# Nanobody substitutions against a Thiomicrospira thiol reductase

The target is a glutathione-dependent thiol reductase from Thiomicrospira, or possibly one domain of it. Its site combines a helical surface, adjoining loops and a beta strand. The binder is a nanobody, whose three variable loops are called CDR1, CDR2 and CDR3.

Target sequence: MILYGIANCDTVRKAKKLLEQAAHPFRFHDFRKEGLTPTMIQAWLAYADYSQLINKRSTTWKGLNESEQQAIESQDLERVCQHPTLIKRPLLDTGSKLLIGFNASEYQSL

Starting binder sequence: EVQLVESGGGVVQPGGSLRLSCAASGFTFSPYPMYWYRQAAGIERELIASILTGGYILYVDSVKGRFTISRDNSENTMYLQMNSLRAEDTGLYYCASFLSRRNGQIYFRTEYWGQGTLVTVSS

Modelled complex:
Amino acid sequence: MILYGIANCDTVRKAKKLLEQAAHPFRFHDFRKEGLTPTMIQAWLAYADYSQLINKRSTTWKGLNESEQQAIESQDLERVCQHPTLIKRPLLDTGSKLLIGFNASEYQSL
Amino acid sequence: EVQLVESGGGVVQPGGSLRLSCAASGFTFSPYPMYWYRQAAGIERELIASILTGGYILYVDSVKGRFTISRDNSENTMYLQMNSLRAEDTGLYYCASFLSRRNGQIYFRTEYWGQGTLVTVSS
């Protein structure tokens, strides 16, 4: 499993805790340390629609100008990768399914 | 029923060109990303190109600049134009689409694959 997010995010810490308590082997990918690539987003798009990955309620989105917002809505993945905090957190790729956001019951049923 | 059917493979000399087609049926093509994979003998399938609904295109480094992916949503068909072919491009070429399913915040994929079309690059 690969858990994606930002290390100091509260929902990411909760997700880590539940995975560790259940003894699930996983690797954590920190967007700030390891980056975000179009290849990673493309892998997630095999599971989820593009609109499900992007947090338009974030301060990151609200701080973008209209040109940048239009590029991201047109699925310009290079532009998305310049703003990793647009990606909903945490993401858990189990190899067979993708969990978007944190829900304790869904993590506990893994 | 979802079906993907590749065509256009064949034998070509190094430096030559081929155009592959992937005809889709059983779903509306335009809301889903589409992919080209290839498989050389003894190796797992590798992604080589993708095209998103909005027209955003990704290539792996080994084909960038030589291959061009495109789609015609009105014909439910995706294409791969392969130029400057090399011996290492030899393999089975598959088109694929992954249709998502959702249960709460859990996303699953349903994989649809074509049968593959063989490309042989040899002198």

All structures and effects on binding are computed, and none has been tested experimentally. Residues are numbered sequentially along each chain, without an antibody numbering scheme. Each variant makes one binder substitution in the best design so far and is compared with that design.

## Variant 1: Arg109→Ile

Arg109 in CDR3 rests against the target's Ala46 and Tyr47. Does Arg109→Ile reduce the binder's hold?

Result: Yes, the predicted hold is reduced, so arginine stays. The variant has no reliable placement on the target. A short, branched side chain may lack the reach this position needs.

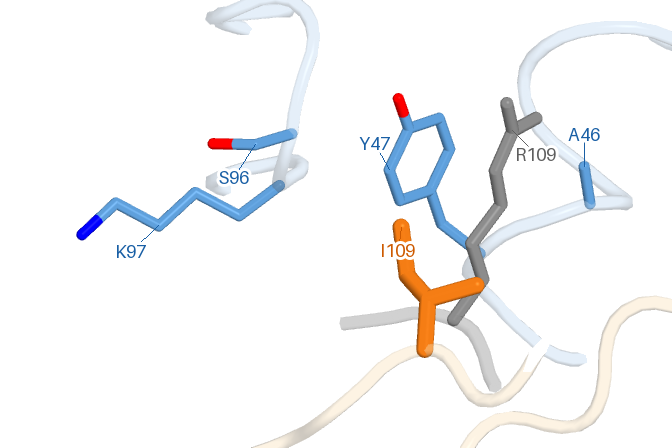
Arg109→Ile overlaid on the earlier pose, with the old side chain gray, the new one orange, and target Ala46, Tyr47, Ser96 and Lys97 blue. These views use one predicted model apiece and draw its polar contacts as dashes; only those that persist from model to model count as bonds in the text.

## Variant 2: Gln105→Asn

Gln105 in CDR3 hydrogen-bonds through its backbone to target Ile100 and Glu106, and also leans on Glu106. Is complex formation favored or disfavored by Gln105→Asn?

Result: Favored in the prediction, and Asn105 is carried forward. It keeps those contacts and adds a side-chain hydrogen bond to target Glu106. That bond need not be the cause, since glutamine may simply fit less comfortably here.

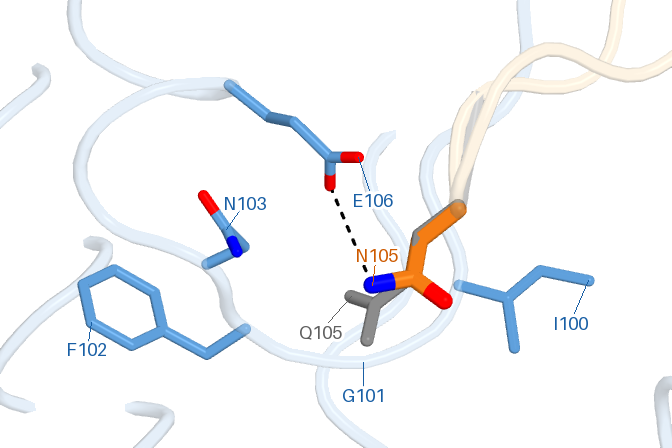
Gln105→Asn with target Ile100, Asn103 and Glu106.

## Variant 3: Ile106→Gly

Ile106 in CDR3 nestles against target Lys97, Leu99 and Glu106. How would you describe the impact of Ile106→Gly on binding?

Result: Strongly negative, by prediction, and isoleucine stays. No dependable bound arrangement emerges. Glycine probably leaves the target's strand without hydrophobic cover and makes the loop more flexible.

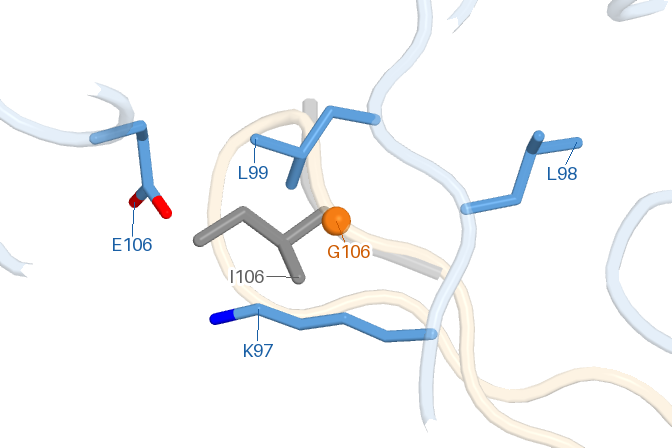
Ile106→Gly with target Lys97, Leu98, Leu99 and Glu106.

## Variant 4: Arg109→Ile

With Asn105 in the binder, Arg109 still contacts target Ala46 and Tyr47. Should Arg109→Ile be considered a downgrade in this setting?

Result: Yes, a large predicted downgrade, and it is dropped. The binder's placement is again uncertain, suggesting that Asn105 cannot make up for the missing arginine.

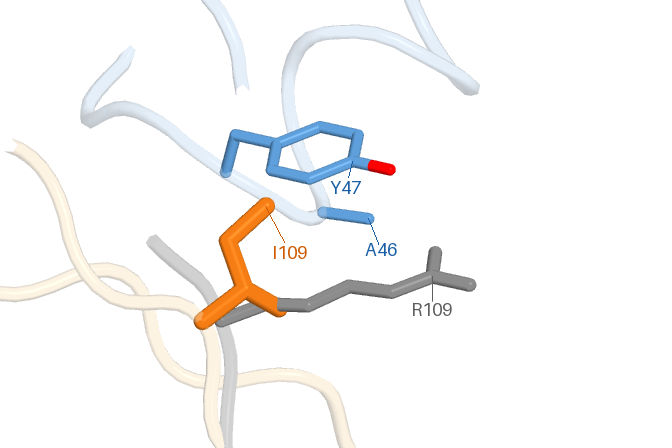
Arg109→Ile overlaid on the earlier pose, with target Ala46 and Tyr47.

## Variant 5: Pro31→Arg

Pro31 in CDR1 makes no consistent contact with the target. Will Pro31→Arg let the binder engage more strongly?

Result: Yes, predicted engagement is stronger, and Arg31 is carried forward. It has no regular partner on the target either, but binder Tyr56 gains a hydrogen bond to target Glu78. The benefit may be indirect, perhaps through loop shape.

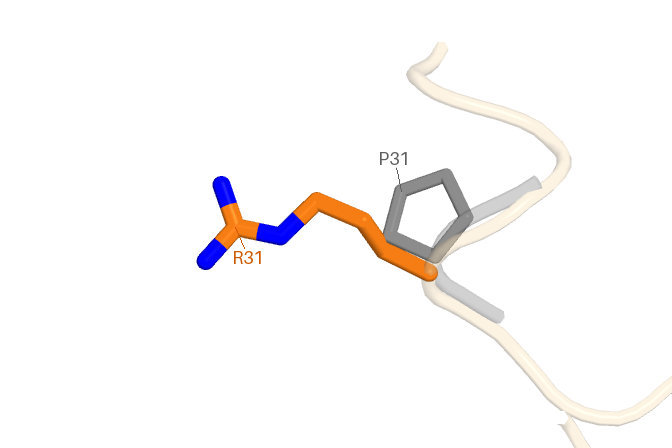
Pro31→Arg, with no target residue close enough to draw.

## Variant 6: Leu58→Tyr

Leu58 in CDR2 lies against Pro38 and Gln42 on a target helix. Does Leu58→Tyr loosen the binder's hold?

Result: Yes, the modeled hold is looser, so leucine stays. Tyrosine keeps the Gln42 contact but loses Pro38. Binder Tyr35 also loses its packing with target Gln42, as does binder Tyr107 with target Leu98. The larger ring may shift how the binder sits.

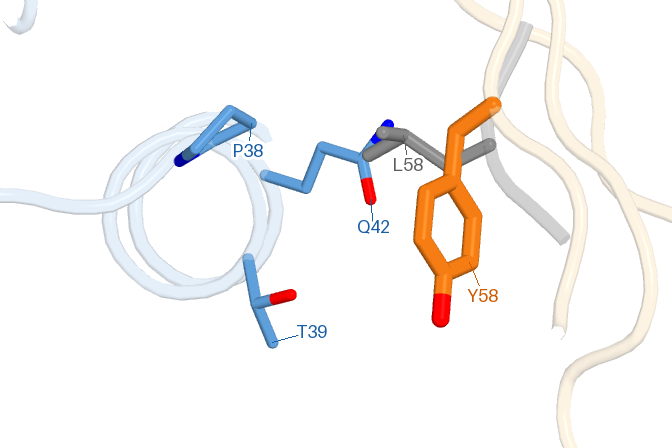
Leu58→Tyr with target Pro38, Thr39 and Gln42.

## Variant 7: Thr53→Leu

In the best design so far, Thr53 in CDR2 hydrogen-bonds to Gln75 in a target loop. Does Thr53→Leu favor or disfavor complex formation?

Result: Formation is predicted to be heavily disfavored, and threonine stays. The variant cannot be placed with confidence. Leucine has no hydroxyl for that bond, and its bulk may also crowd this polar spot.

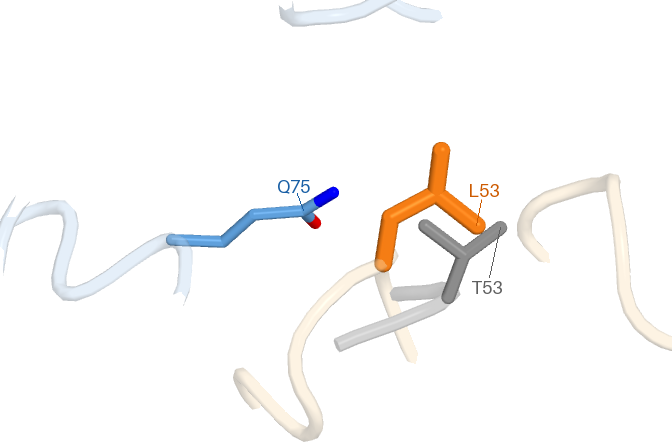
Thr53→Leu overlaid on the earlier pose, with target Gln75.

## Variant 8: Phe108→Asn

Phe108 in CDR3 leans on Lys97 of the target's strand. What impact does Phe108→Asn have on binding?

Result: A negative one is predicted, so phenylalanine stays. Asparagine only grazes target Tyr47, Ser96 and Lys97, although binder Ser50 gains packing against target Gln42. A small amide probably covers lysine's hydrocarbon stem less well than a ring does.

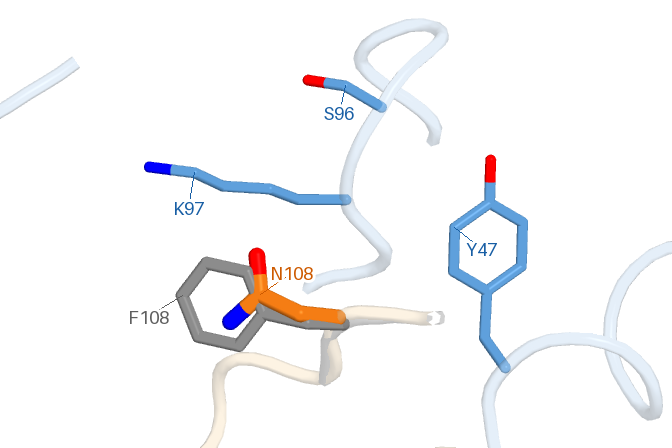
Phe108→Asn with target Tyr47, Ser96 and Lys97.

## Variant 9: Arg109→Pro

The binder's Arg109 meets the target's helical Ala46 and Tyr47. Is Arg109→Pro a downgrade from the best design so far?

Result: Yes, a severe computed downgrade, and arginine is retained. The modeled complex is too uncertain to assign contacts. Proline likely sacrifices reach while constraining the CDR3 backbone.

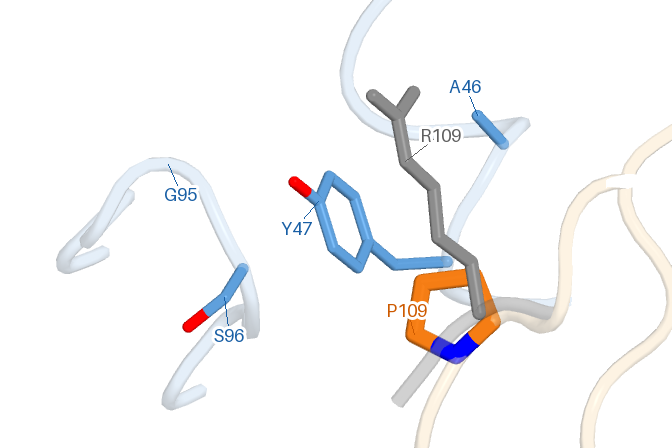
Arg109→Pro overlaid on the earlier pose, with target Ala46, Tyr47, Gly95 and Ser96.

## Variant 10: Ile57→Ala

Ile57 in CDR2 sits between two contact residues but has no lasting target contact itself. Will Ile57→Ala strengthen engagement?

Result: Yes, stronger engagement is expected, and Ala57 is carried forward. It too lacks a regular contact. Binder Ser50 gains packing against target Gln42, while binder Tyr56 loses its hydrogen bond to target Glu78. The smaller side chain may let CDR2 settle differently, though this exchange does not clearly explain the gain.

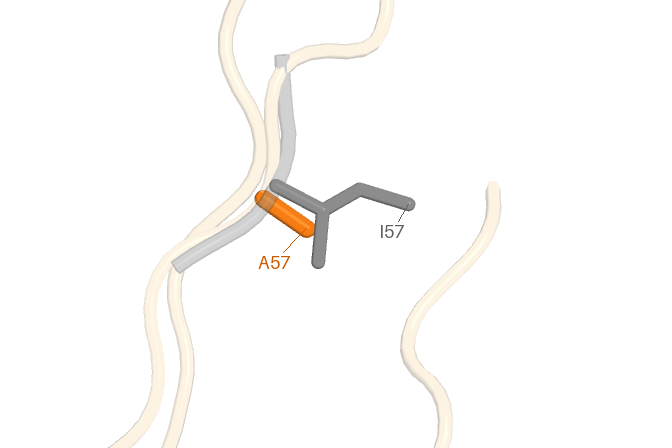
Ile57→Ala, with no target residue near enough to show.

## Variant 11: Ile106→Gly

The binder now carries Arg31, Ala57 and Asn105, and its Ile106 still touches target Lys97, Leu99 and Glu106. Does Ile106→Gly reduce the hold here?

Result: Yes, the predicted hold is greatly reduced, so isoleucine stays. Glycine merely brushes target Leu98, Leu99 and Glu106. Binder Asn105 trades its side-chain bond to Glu106 for one to the backbone of target Ile100. Packing also disappears between binder Ser50 and target Gln42, and between binder Tyr107 and target Leu98. Isoleucine thus seems to support contacts beyond its own.

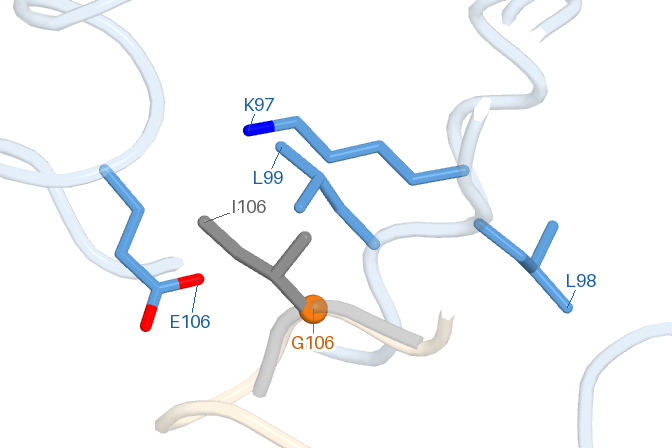
Ile106→Gly beside target Lys97, Leu98, Leu99 and Glu106.

## Variant 12: Pro33→Ile

Pro33 in CDR1 only just reaches target Leu45. Is complex formation favored or disfavored by Pro33→Ile?

Result: Neither; predicted formation is about the same, and proline stays. Isoleucine makes fuller contact with Leu45, but extra hydrophobic packing here apparently adds little.

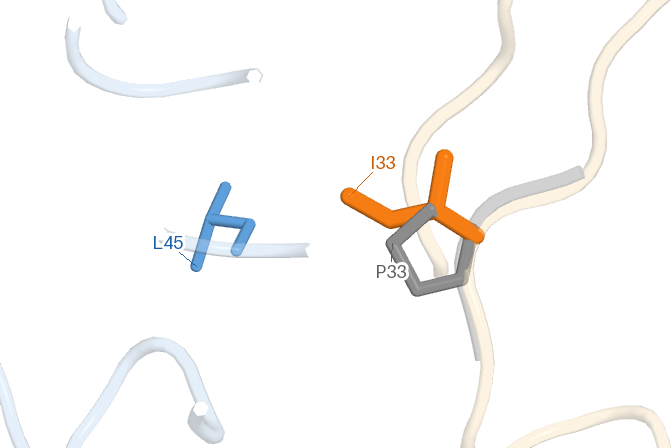
Pro33→Ile with target Leu45.

## Variant 13: Phe98→Leu

Phe98 in CDR3 sits against target Ala46. How would you describe the effect of Phe98→Leu on binding?

Result: Strongly negative in the computation, so phenylalanine stays. Leucine still touches Ala46, so the contacts do not explain the loss. The ring may fill space or support CDR3 in a way leucine cannot.

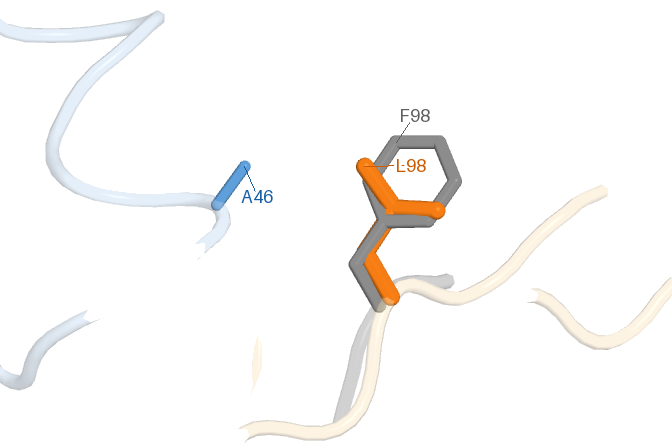
Phe98→Leu with target Ala46.

## Variant 14: Asn105→Ile

Binder Asn105 bonds through its backbone to target Ile100 and Glu106, while its side chain touches and hydrogen-bonds to Glu106. Should Asn105→Ile count as a downgrade?

Result: No, it is predicted to be essentially a lateral move, and asparagine stays. Isoleucine keeps the backbone bonds and contacts the target's Leu99, Phe102, Asn103, Glu106 and Tyr107. Broader packing may offset the lost side-chain bond, or neither may matter much.

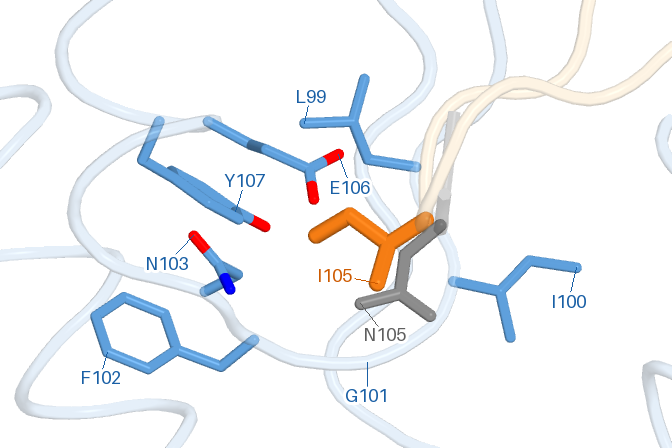
Asn105→Ile with target Leu99, Ile100, Phe102, Asn103, Glu106 and Tyr107.

## Variant 15: Asn105→Gly

Binder Asn105 meets target Glu106 with both side chain and backbone, and target Ile100 with backbone alone. Will Asn105→Gly make the binder engage more strongly?

Result: No, about as strongly in the prediction, so asparagine remains. Glycine preserves just the backbone bonds. Since asparagine, isoleucine and glycine fare alike, those bonds probably supply most of this position's contribution.

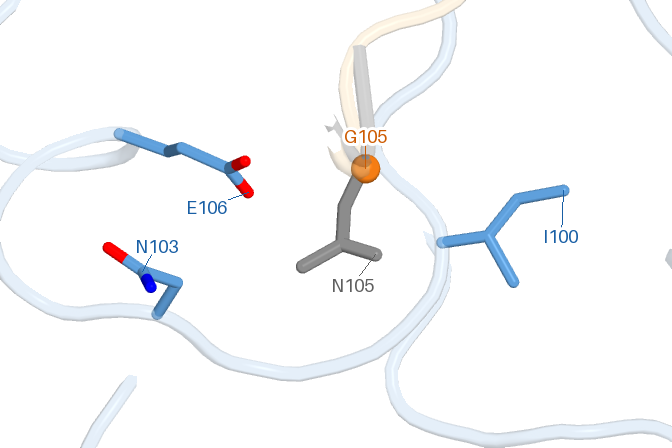
Asn105→Gly with target Ile100, Asn103 and Glu106.

## Variant 16: Pro33→Ala

Binder Pro33 makes glancing contact with target Leu45. Does Pro33→Ala weaken the hold?

Result: Yes, the computed hold is weaker, and proline stays. Alanine has no consistent target contact. Given that isoleucine is tolerated, the position may need some nonpolar bulk more than it needs proline's rigidity.

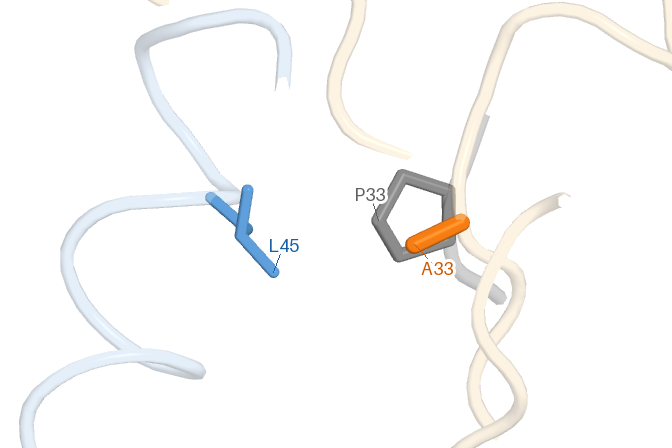
Pro33→Ala with target Leu45.

## Variant 17: Ser100→Met

Ser100 in CDR3 rests on target Tyr47. Does Ser100→Met favor or disfavor the complex?

Result: Neither; modeled formation is largely unaffected, and serine stays. Methionine touches target Tyr47 and Ala48. There seems to be room for a longer side chain, but little reward for it.

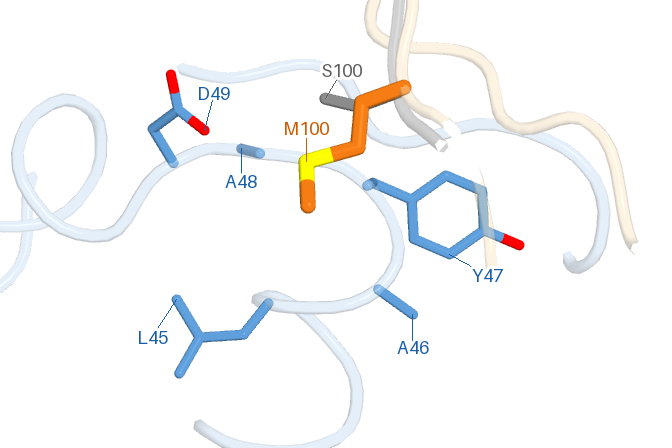
Ser100→Met with target Leu45 through Asp49.

## Variant 18: Arg109→Tyr

Binder Arg109 lies alongside target Ala46 and Tyr47. What is the impact of Arg109→Tyr on binding?

Result: Sharply negative, by prediction, so arginine stays. No trustworthy placement is found. With isoleucine, proline and tyrosine all falling short, bulk alone seems insufficient, and arginine's flexible length, its charge or both may matter.

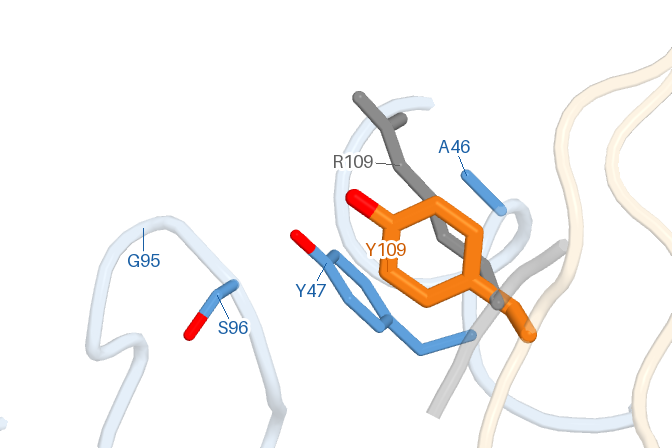
Arg109→Tyr overlaid on the earlier pose, with target Ala46, Tyr47, Gly95 and Ser96.

## Variant 19: Gly104→Lys

Gly104 in CDR3 lightly brushes target Glu106. Is Gly104→Lys a downgrade from the best design so far?

Result: No, the prediction is a sideways step, and glycine stays. Lysine also only skims Glu106. No salt bridge appears, which may be why the opposite charge brings no gain.

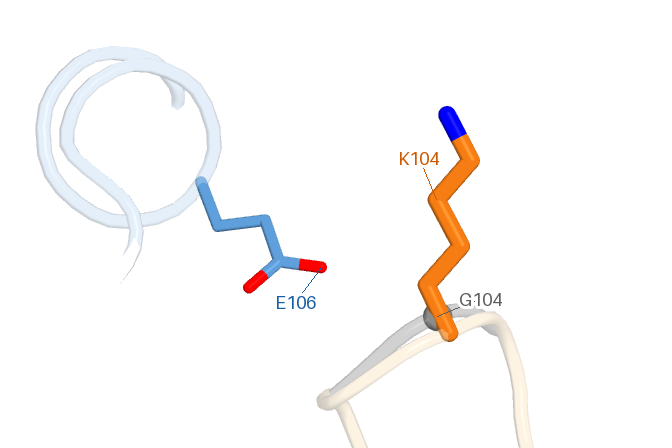
Gly104→Lys with target Glu106.

## Gln105→Asn, Pro31→Arg and Ile57→Ala together

The best design overall carries these three substitutions. It is predicted to bind far better than the starting design, and its modeled interface is moderately confident.

Final binder sequence: EVQLVESGGGVVQPGGSLRLSCAASGFTFSRYPMYWYRQAAGIERELIASILTGGYALYVDSVKGRFTISRDNSENTMYLQMNSLRAEDTGLYYCASFLSRRNGNIYFRTEYWGQGTLVTVSS

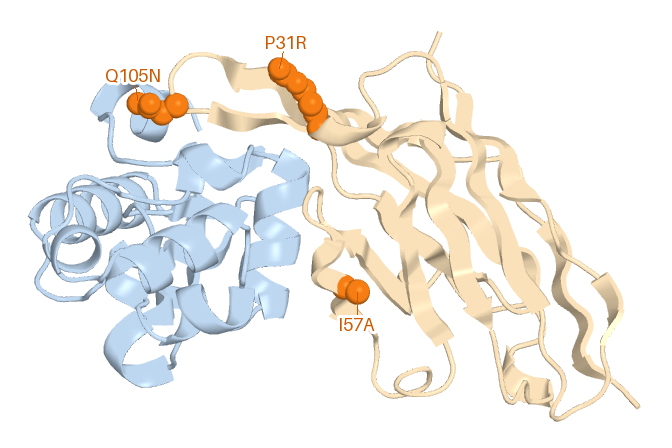
The whole final complex, with the target pale blue, the binder pale orange and the side chains that differ from the start as orange spheres.

## What does this target want from a binder?

The predictions favor a CDR3 that pairs with the target's strand, using the backbone of binder positions 105 and 107 to bond with target Ile100 and Leu98. Hydrophobic Ile106 and aromatic Phe108 of the binder cover that strand, while its Tyr107, never varied here, reaches across to target Tyr47, Ala48 and Gln52. Around target Ala46, the preference is for phenylalanine at binder position 98 and arginine at 109.

In CDR2, the predictions favor a small hydrogen-bonding threonine at 53 facing target Gln75, and leucine at 58 against target Pro38 and Gln42. Binder Arg31 and Ala57 appear to help indirectly. Binder position 33 accepts proline or isoleucine, 105 does similarly well with asparagine, isoleucine or glycine, and 100 and 104 tolerate the larger residues tried.

The binder changes to avoid, on these predictions, are replacing Arg109, shrinking Phe98, Ile106, Phe108 or Pro33, and putting leucine at 53 or tyrosine at 58. Added contact alone does not reliably improve predicted binding.